# Mutating a nanobody against a DUF503 domain-containing protein

The target is a DUF503 domain-containing protein from Bacteria candidate phyla.

Target sequence: MRVATARITLRLPQTSSLKDKRRILKSLIARVKHEFNVSISEVDELDNRRMAVLGVAFVSNDGQLNQRVIHRLVALIGHDPEILVEDSQSEVF

Starting nanobody, numbered sequentially along the chain: QVQLQESGGGLVQPGGSLRLSCAASGFTIRSYNMRWYRQAPGEEREFVAFIMQDSSFTNYADSVKGRFTISRDNGKNTLYLQMNSLKPEDTAVYFCVARADGEPESWGQGTQVTVSS

A model of the two together, with the target as the first chain:
């Protein structure tokens, strides 16, 4: 059994409140869960209205397929006009 | 040893163009997400652009979107920033940044870009 993980660092340059941030992230997380079979949540920068760190995890038997899933997931996140992807790190266990 | 060296900065008139280069050594950029940051005097470092390791996705700060293009050449192990329609507010030291999974970020020394008439 292998587990793929990613930490994705986001900026939300136009958010004015934590309420705005949470609305944006809730919508984003719902779209990711609709498109991908992954576990995803905010895991850092919880009190920062202009940043977020999302943690992603999923079970897989193929490390190369895991990288393709992570890359497509980051691209989906980055197409949101309210979000800038600043960094992405991944690891397979 | 991961090393990054920026070049291509200089003095340019408003509306002009520059292309910055970031030569990498000690690692292969093909496997890395890469970024550009900039820092004007007295300011904090500002995110400029991001490129995915497979170049399938790029992202830009709103202040440079449409004017700057991040790209890479894996064969030359070099990251680029093409800067068009330069404005005085683009004046800064520009830094190339790389991070391998599970390691600290590596920063270049920076290259100065000055936009003035």
């Amino acid at each position: 059994m292998r587990v793929a993980t990613a930490r994705i660092t986001l900026r939300l340059p136009q958010t004015s409140s934590l309420k705005d941030k949470r609305r944006i992230l809730k919508s984003l997380i719902a779209r990711v869960k609709h498109e991908f079979n992954v576990s995803i949540s905010e895991v850092d920068e919880l009190d920062n209205r202009r940043m977020a760190v999302l943690g992603v995890a999923f079970v897989s038997n193929d490390g190369q397929l895991n990288q393709r899933v992570i890359h497509r997931l980051v691209a989906l996140i980055g197409h949101d006009p309210e979000i800038l992807v600043e960094d992405s790190q991944s690891e397979v266990f | 040893q991961v090393q990054l060296q920026e070049s291509g900065g200089g003095l340019v008139q408003p509306g002009g163009s520059l292309r910055l280069s970031c030569a990498a050594s000690g690692f292969t950029i093909r496997s890395y997400n890469m970024r550009w940051y900039r820092q004007a005097p007295g300011e904090e470092r500002e995110f400029v652009a991001f490129i995915m390791q497979d170049s399938s996705f790029t992202n830009y700060a709103d202040s440079v979107k449409g004017r700057f293009t991040i790209s890479r050449d894996n064969g030359k192990n070099t990251l680029y920033l093409q800067m068009n329609s330069l404005k005085p507010e683009d004046t800064a030291v520009y830094f190339c940044v790389a991070r391998a999974d599970g390691e600290p970020e590596s920063w270049g020394q920076g290259t100065q870009v000055t936009v003035s008439s």

All structures and binding changes described here are computed predictions rather than measurements.

## 1. p.Asn33Tyr and p.Ala100Leu

Against the target, p.Asn33Tyr with p.Ala100Leu is predicted to be strongly unfavorable. In the starting nanobody, Asn33 of CDR1 hydrogen-bonds to the backbone of target Ser88, while Ala100 of CDR3 only grazes target Gln89. The variant cannot be placed on the target with confidence, so its contacts are unknown. Tyrosine may be too long to reproduce the short amide's backbone bond, although the larger leucine could also be responsible. The starting nanobody remains the parent sequence.

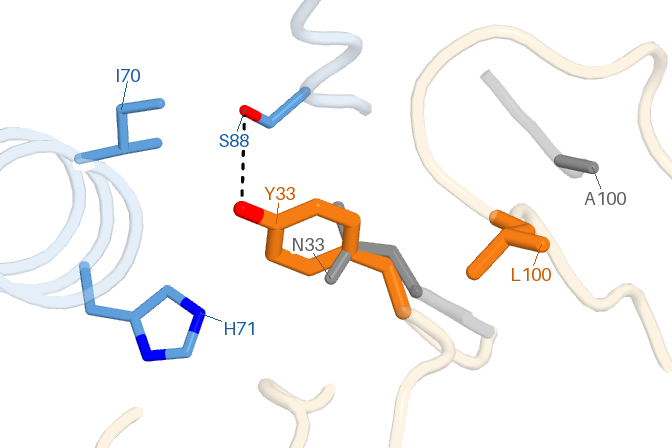
Close-up of p.Asn33Tyr and p.Ala100Leu, with old side chains in gray, new ones in orange and target Ile70, His71 and Ser88 in blue. Throughout, dashed lines are the polar contacts of just the one model drawn; a bond that most other predictions lack is treated as absent in the text.

## 2. p.Met52Leu and p.Gln53Ser

Introduced into the parent sequence, p.Met52Leu and p.Gln53Ser produce a predicted gain in binding. Both lie in CDR2. Leu52 rests against His71 and Val74 of a target helix, as methionine does, but its branched, less flexible side chain may suit this patch better. At binder position 53, glutamine's packing against target His71 gives way to a serine hydrogen bond with target Gln67. Either change could supply the gain, and both are carried into the new parent sequence.

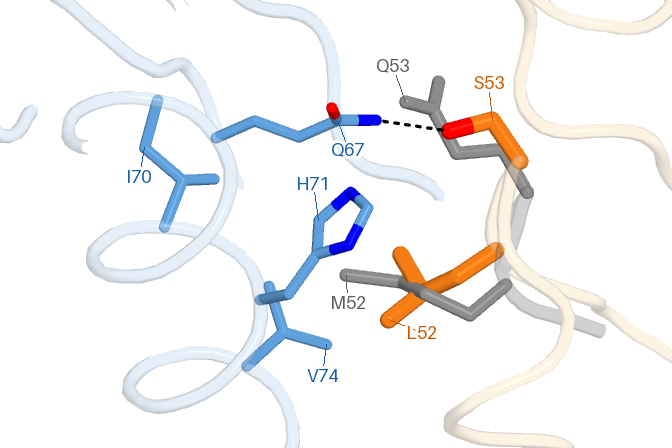
Close-up of p.Met52Leu and p.Gln53Ser with target Gln67, Ile70, His71 and Val74.

## 3. p.Asp54Asn and p.Glu105Pro

The binder mutations p.Asp54Asn in CDR2 and p.Glu105Pro in CDR3 greatly weaken predicted binding. Asn54 retains the aspartate's hydrogen bond and packing with target His71. Pro105 makes no stable contact and removes a negative charge from beside target Asp87, which ought to relieve repulsion.

Elsewhere, binder Ser53 switches its hydrogen bond from target Gln67 to His71, and framework Tyr37 stops packing against target Glu86. These shifts hardly explain so large a loss. Proline may distort CDR3, or the histidine may prefer a charged partner. Neither mutation is kept.

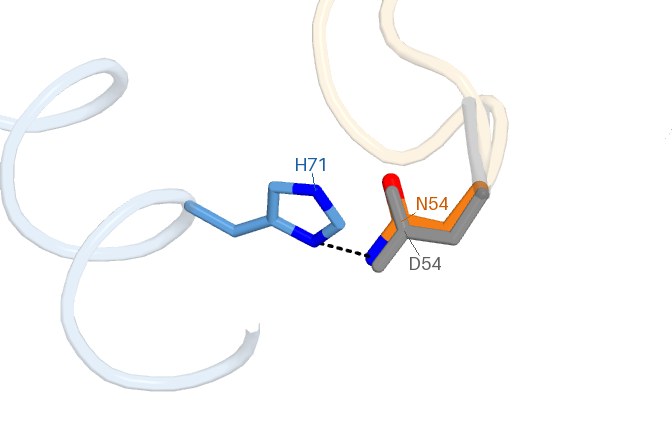
Close-up of p.Asp54Asn with target His71.

## 4. p.Phe50His and p.Phe57Val

For the variant with p.Phe50His and p.Phe57Val, predicted affinity falls sharply relative to the parent sequence. Of these two CDR2 rings, Phe50 lies along target strand residues Val85, Glu86 and Asp87. Phe57 bridges that strand and the helix, touching target Val74, Ala75, Gly78 and Val85.

No reliable binding arrangement emerges for the variant. Histidine is more polar than phenylalanine and valine is much smaller, so the pair probably removes much of the interface's hydrophobic packing. The parent sequence stands.

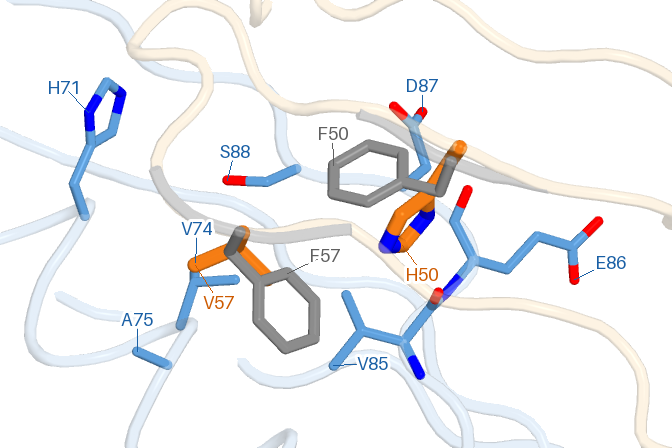
Close-up of p.Phe50His and p.Phe57Val, laid onto the parent's pose, with target His71, Val74, Ala75 and Val85 to Ser88.

## 5. p.Ser53His and p.Phe57His

The next design combines p.Ser53His and p.Phe57His, and is modelled as a much looser binder than the parent sequence. Its position on the target is uncertain. Histidine preserves a flat ring at binder position 57 but brings polar nitrogens to a nonpolar patch. It also replaces the small Ser53 hydroxyl that bonds to target Gln67. A ring alone may be insufficient at position 57, though the second mutation clouds that inference. Both are discarded.

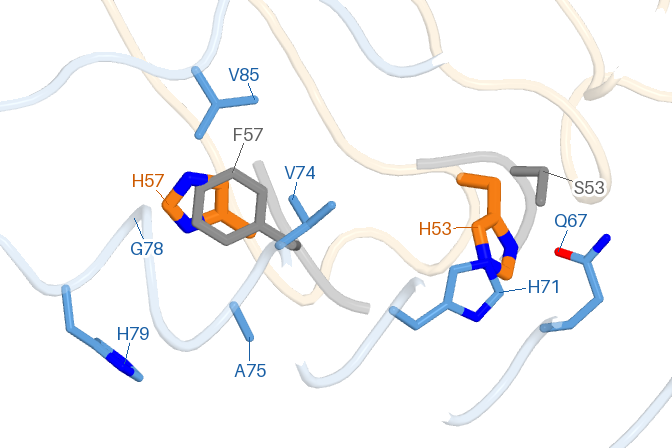
Close-up of p.Ser53His and p.Phe57His with target Gln67, His71, Val74, Ala75, Gly78 and Val85.

## 6. p.Ser56Val and p.Asn59Pro

If you make p.Ser56Val and p.Asn59Pro in CDR2, predicted binding goes down. Ser56 only brushes target His71, and valine makes no lasting contact. Asn59 packs against target Leu84 and hydrogen-bonds to the backbone of target Val85. Proline touches Val85 but has no polar side chain to supply that bond. Binder Phe57 also loses contact with target Ala75. The missing backbone bond is a plausible cause, and the parent sequence is retained.

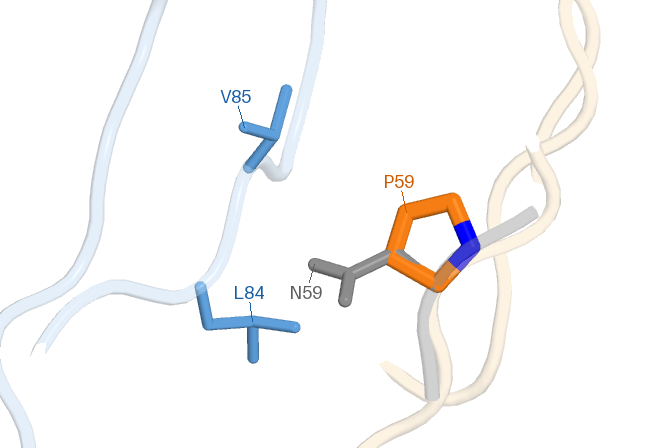
Close-up of p.Asn59Pro with target Leu84 and Val85.

## 7. p.Ile29Phe and p.Asp101Asn

Against the target, p.Ile29Phe with p.Asp101Asn is predicted to be favorable. Position 29 in CDR1 makes no consistent target contact with either side chain. Asp101 in CDR3, which hydrogen-bonds to target Ser90 in the starting model, only skims Gln89 and Ser90 in the parent sequence, and Asn101 has no stable contact.

The contacts therefore do not explain the gain. Removing a negative charge may help near an acidic target strand, or phenylalanine may support the shape of CDR1. Both mutations join the parent sequence.

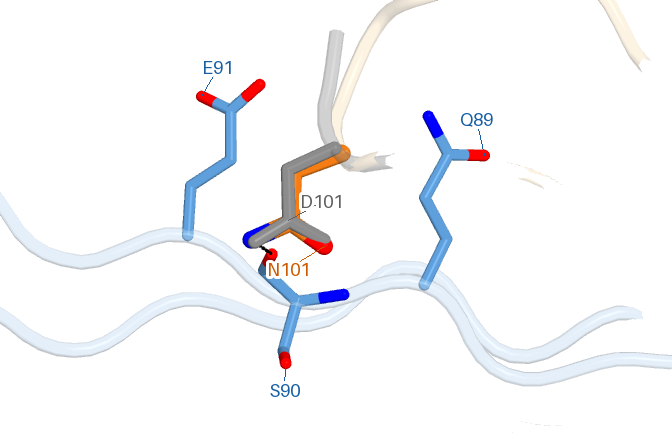
Close-up of p.Asp101Asn with target Gln89, Ser90 and Glu91.

## 8. p.Asp54Thr and p.Gly102Leu

Introduced into the parent sequence, p.Asp54Thr and p.Gly102Leu produce a predicted loss in binding. Thr54 still hydrogen-bonds to and packs against target His71. In CDR3, Gly102 just reaches target Gln89, whereas leucine lightly touches Arg7, Gln89 and Glu91. Binder Asn101 gains a backbone hydrogen bond to target Gln89.

Nothing in these contacts accounts for the decline. As in design 3, position 54 keeps its bond but loses its charge, which may matter; so may the loss of glycine's flexibility. Neither mutation is adopted.

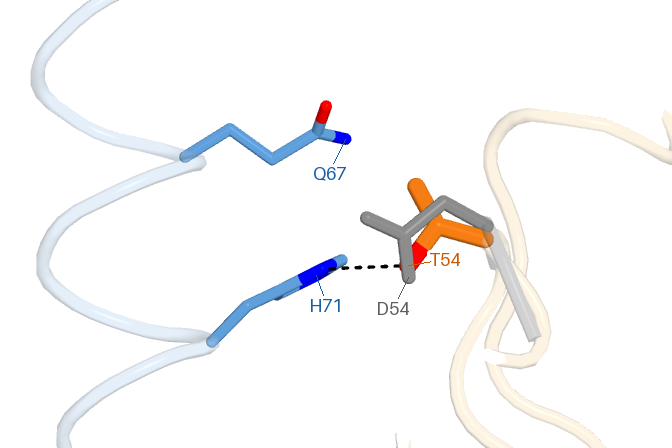
Close-up of p.Asp54Thr with target Gln67 and His71.

## 9. p.Arg35Tyr and p.Ser56Pro

The binder mutations p.Arg35Tyr in CDR1 and p.Ser56Pro in CDR2 severely weaken predicted binding. Arg35 packs against target Asp87 and forms a salt bridge with it, while Ser56 makes only glancing contact with target His71. The variant has no dependable modelled complex. Neutral tyrosine cannot replace the salt bridge, which is a likely cause, although proline may also strain CDR2. The parent sequence is unchanged.

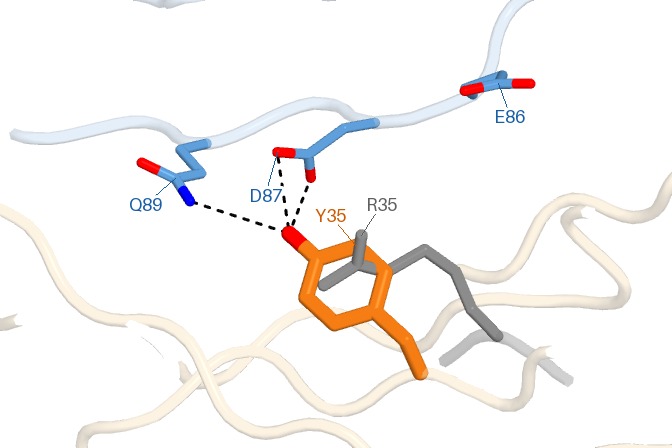
Close-up of p.Arg35Tyr with target Glu86, Asp87 and Gln89.

## 10. p.Ser53Gln and p.Asn101Asp

For the variant with p.Ser53Gln and p.Asn101Asp, predicted affinity falls relative to the parent sequence. Both mutations restore starting residues. Ser53 now only grazes target His71 and no longer shows its bond to Gln67, whereas Gln53 packs against His71. Binder position 101 has no stable contact in either form.

Added contact thus need not improve a design. Because Phe29 and Leu52 remain in the binder, the result suggests that Ser53, Asn101 or both contribute to the earlier gains. Both stay in the parent sequence.

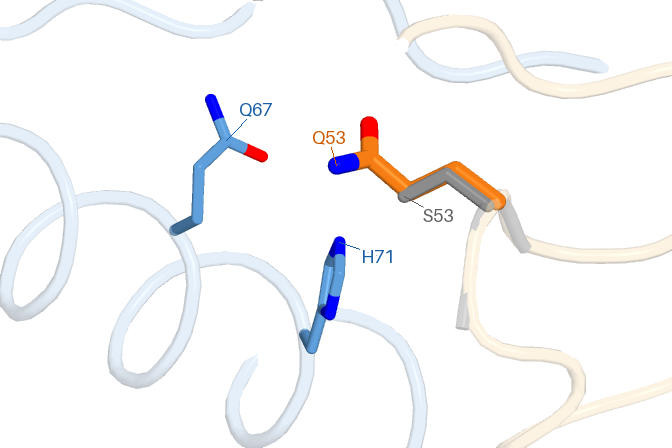
Close-up of p.Ser53Gln with target Gln67 and His71.

## 11. p.Asn33Arg and p.Ser53Trp

This design carries p.Asn33Arg and p.Ser53Trp, and is predicted to bind far more loosely than the parent sequence. It yields no trustworthy placement on the target. Arginine, like tyrosine in design 1, may be too long to replace Asn33 against the backbone of target Ser88. Tryptophan adds considerable bulk near target His71, consistent with the poorer designs carrying histidine or glutamine at binder position 53. Either could crowd the interface, and neither is kept.

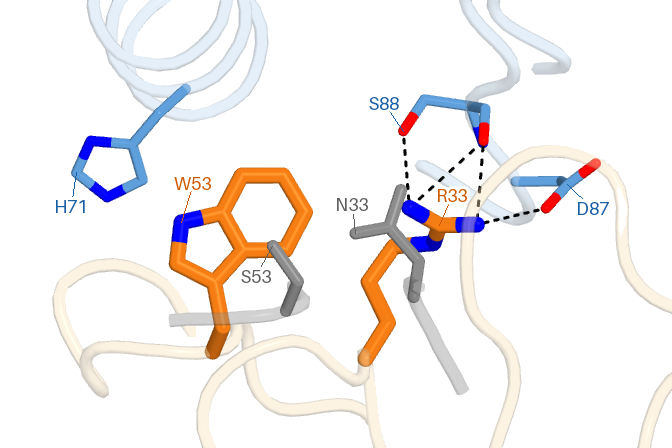
Close-up of p.Asn33Arg and p.Ser53Trp with target His71, Asp87 and Ser88.

## 12. p.Arg35Asn and p.Asn59Gly

If you make p.Arg35Asn and p.Asn59Gly in the binder, predicted binding drops steeply. The variant's contacts cannot be assigned with confidence. However, asparagine lacks the charge to form a salt bridge with target Asp87, and glycine has no side chain to meet target Leu84 or the Val85 backbone. The pair probably removes two anchors from the same strand, and it is not carried forward.

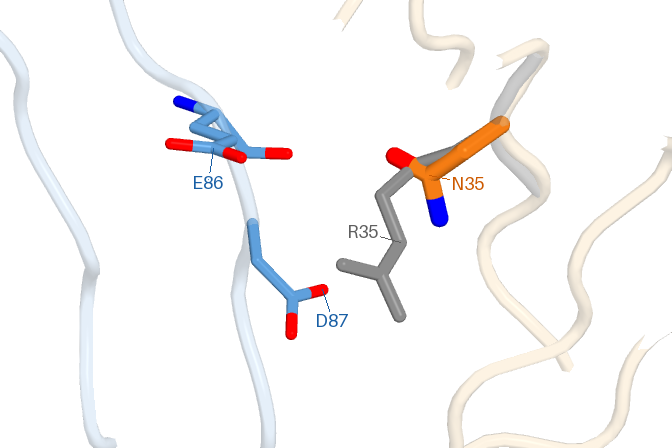
Close-up of p.Arg35Asn, laid onto the parent's pose, with target Glu86 and Asp87.

## 13. p.Thr28Ala and p.Leu52Gln

Against the target, p.Thr28Ala with p.Leu52Gln is predicted to be highly unfavorable. Position 28 in CDR1 has no stable contact before or after mutation. Gln52 still packs against target His71 and Val74, but places a polar amide where methionine and leucine offer nonpolar surface. Burying that amide may be costly, although an indirect effect of Ala28 cannot be excluded. The parent sequence keeps Thr28 and Leu52.

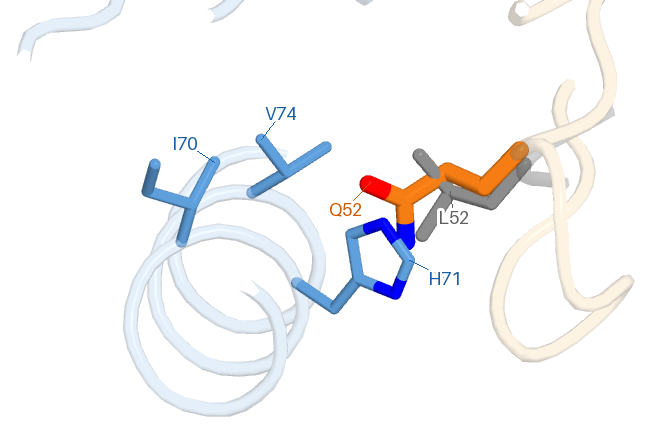
Close-up of p.Leu52Gln with target Ile70, His71 and Val74.

## 14. p.Arg35Asp and p.Phe57Tyr

Introduced into the parent sequence, p.Arg35Asp and p.Phe57Tyr produce a large predicted loss in binding. No convincing complex is obtained. Aspartate at binder position 35 would turn the attraction to target Asp87 into repulsion. Tyrosine adds a hydroxyl to the ring that lies against target Val74, Ala75, Gly78 and Val85. The charge reversal could suffice on its own, so this design says little about tyrosine. Both mutations are dropped.

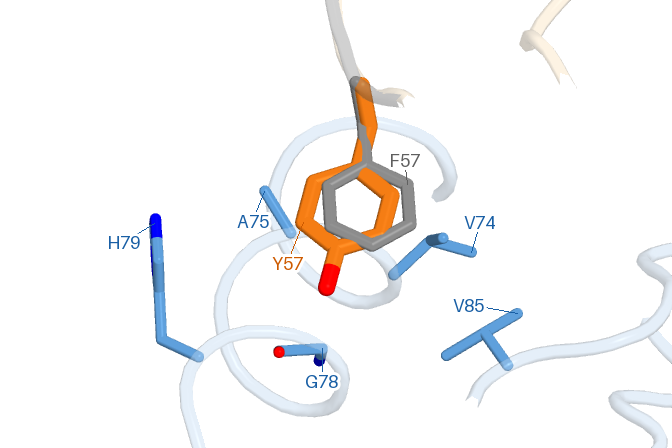
Close-up of p.Phe57Tyr, laid onto the parent's pose, with target Val74, Ala75, Gly78, His79 and Val85.

## 15. p.Arg35Asn and p.Gly102Tyr

The binder mutations p.Arg35Asn in CDR1 and p.Gly102Tyr in CDR3 greatly weaken predicted binding. Asn35 exchanges the salt bridge with target Asp87 for a hydrogen bond to the backbone of Glu86. Tyr102 reaches much farther than glycine, packing against target Thr5, Ala6, Arg7, Gln89, Ser90 and Glu91 and hydrogen-bonding to Thr5 and the Ala6 backbone.

Binder Arg99 also gains packing against target Asp87, and binder Glu105 no longer sits near that like charge. These apparent benefits may fail to offset the lost salt bridge, or the loop may need its glycine. The parent sequence stands.

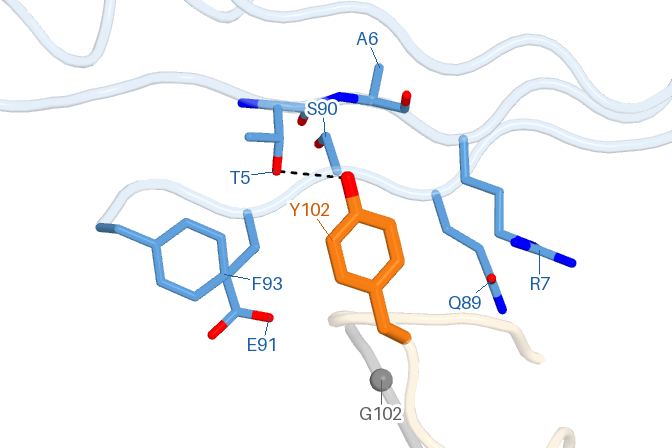
Close-up of p.Gly102Tyr with target Thr5, Ala6, Arg7, Gln89, Ser90 and Glu91.

## 16. p.Arg35Tyr and p.Ser56Arg

For the variant with p.Arg35Tyr and p.Ser56Arg, predicted affinity falls far below that of the parent sequence. Its binding arrangement is unresolved. Tyrosine again removes the salt bridge to target Asp87, while arginine replaces a serine at the edge of target His71. Every design lacking binder Arg35 fares much worse, whatever its second mutation, which suggests that this charge pair is central. Neither mutation is retained.

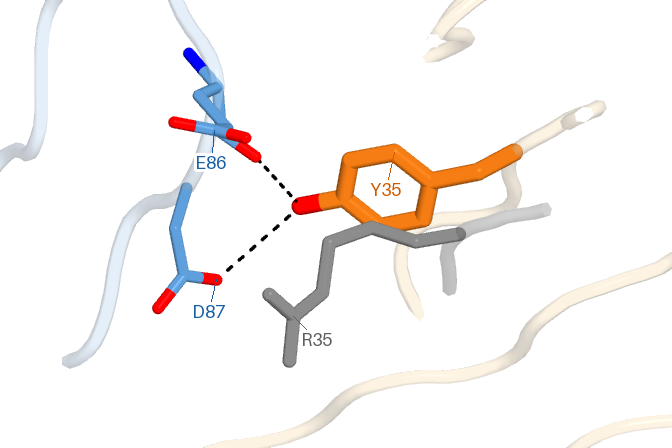
Close-up of p.Arg35Tyr with target Glu86 and Asp87.

## What the predictions favor

The best design is design 7, which carries p.Ile29Phe, p.Met52Leu, p.Gln53Ser and p.Asp101Asn. It is predicted to bind far better than the starting nanobody, and its modelled interface is moderately confident.

Final sequence: QVQLQESGGGLVQPGGSLRLSCAASGFTFRSYNMRWYRQAPGEEREFVAFILSDSSFTNYADSVKGRFTISRDNGKNTLYLQMNSLKPEDTAVYFCVARANGEPESWGQGTQVTVSS

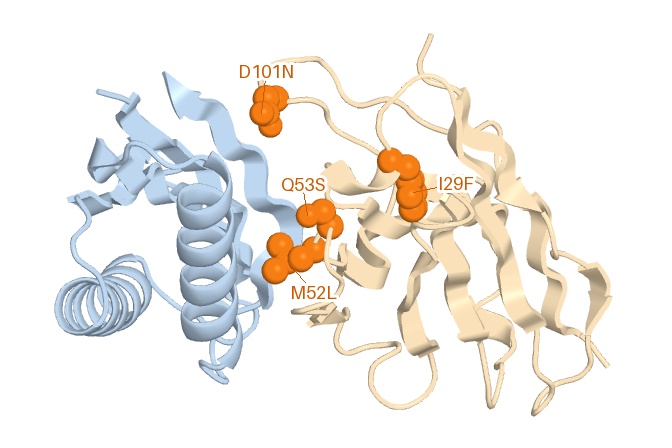
The whole final complex, with the target in pale blue, the binder in pale orange and the side chains that differ from the start as orange spheres.

Along the target strand from Leu84 to Gln89, the predictions favor complementary charge and short polar side chains. Binder Arg35 and Arg99 form salt bridges with target Asp87, while binder Asn33 and Asn59 bond to the backbone of target Ser88 and Val85. Binder Tyr37 hydrogen-bonds to target Glu86, and Phe47 and Phe50 pack along the strand.

On the target helix, the predictions favor nonpolar packing from binder Leu52 and Phe57, with Asp54 bonding to target His71 and a small serine at position 53. Neutral Asn101 may also help.

Because all mutations come in pairs, individual preferences remain inferences. The predictions argue against removing binder Arg35, making positions 50, 52 or 57 more polar, adding bulk at 33, 53 or 102, and giving up the backbone bond at 59. Extra contacts alone do not make a better predicted binder of this target.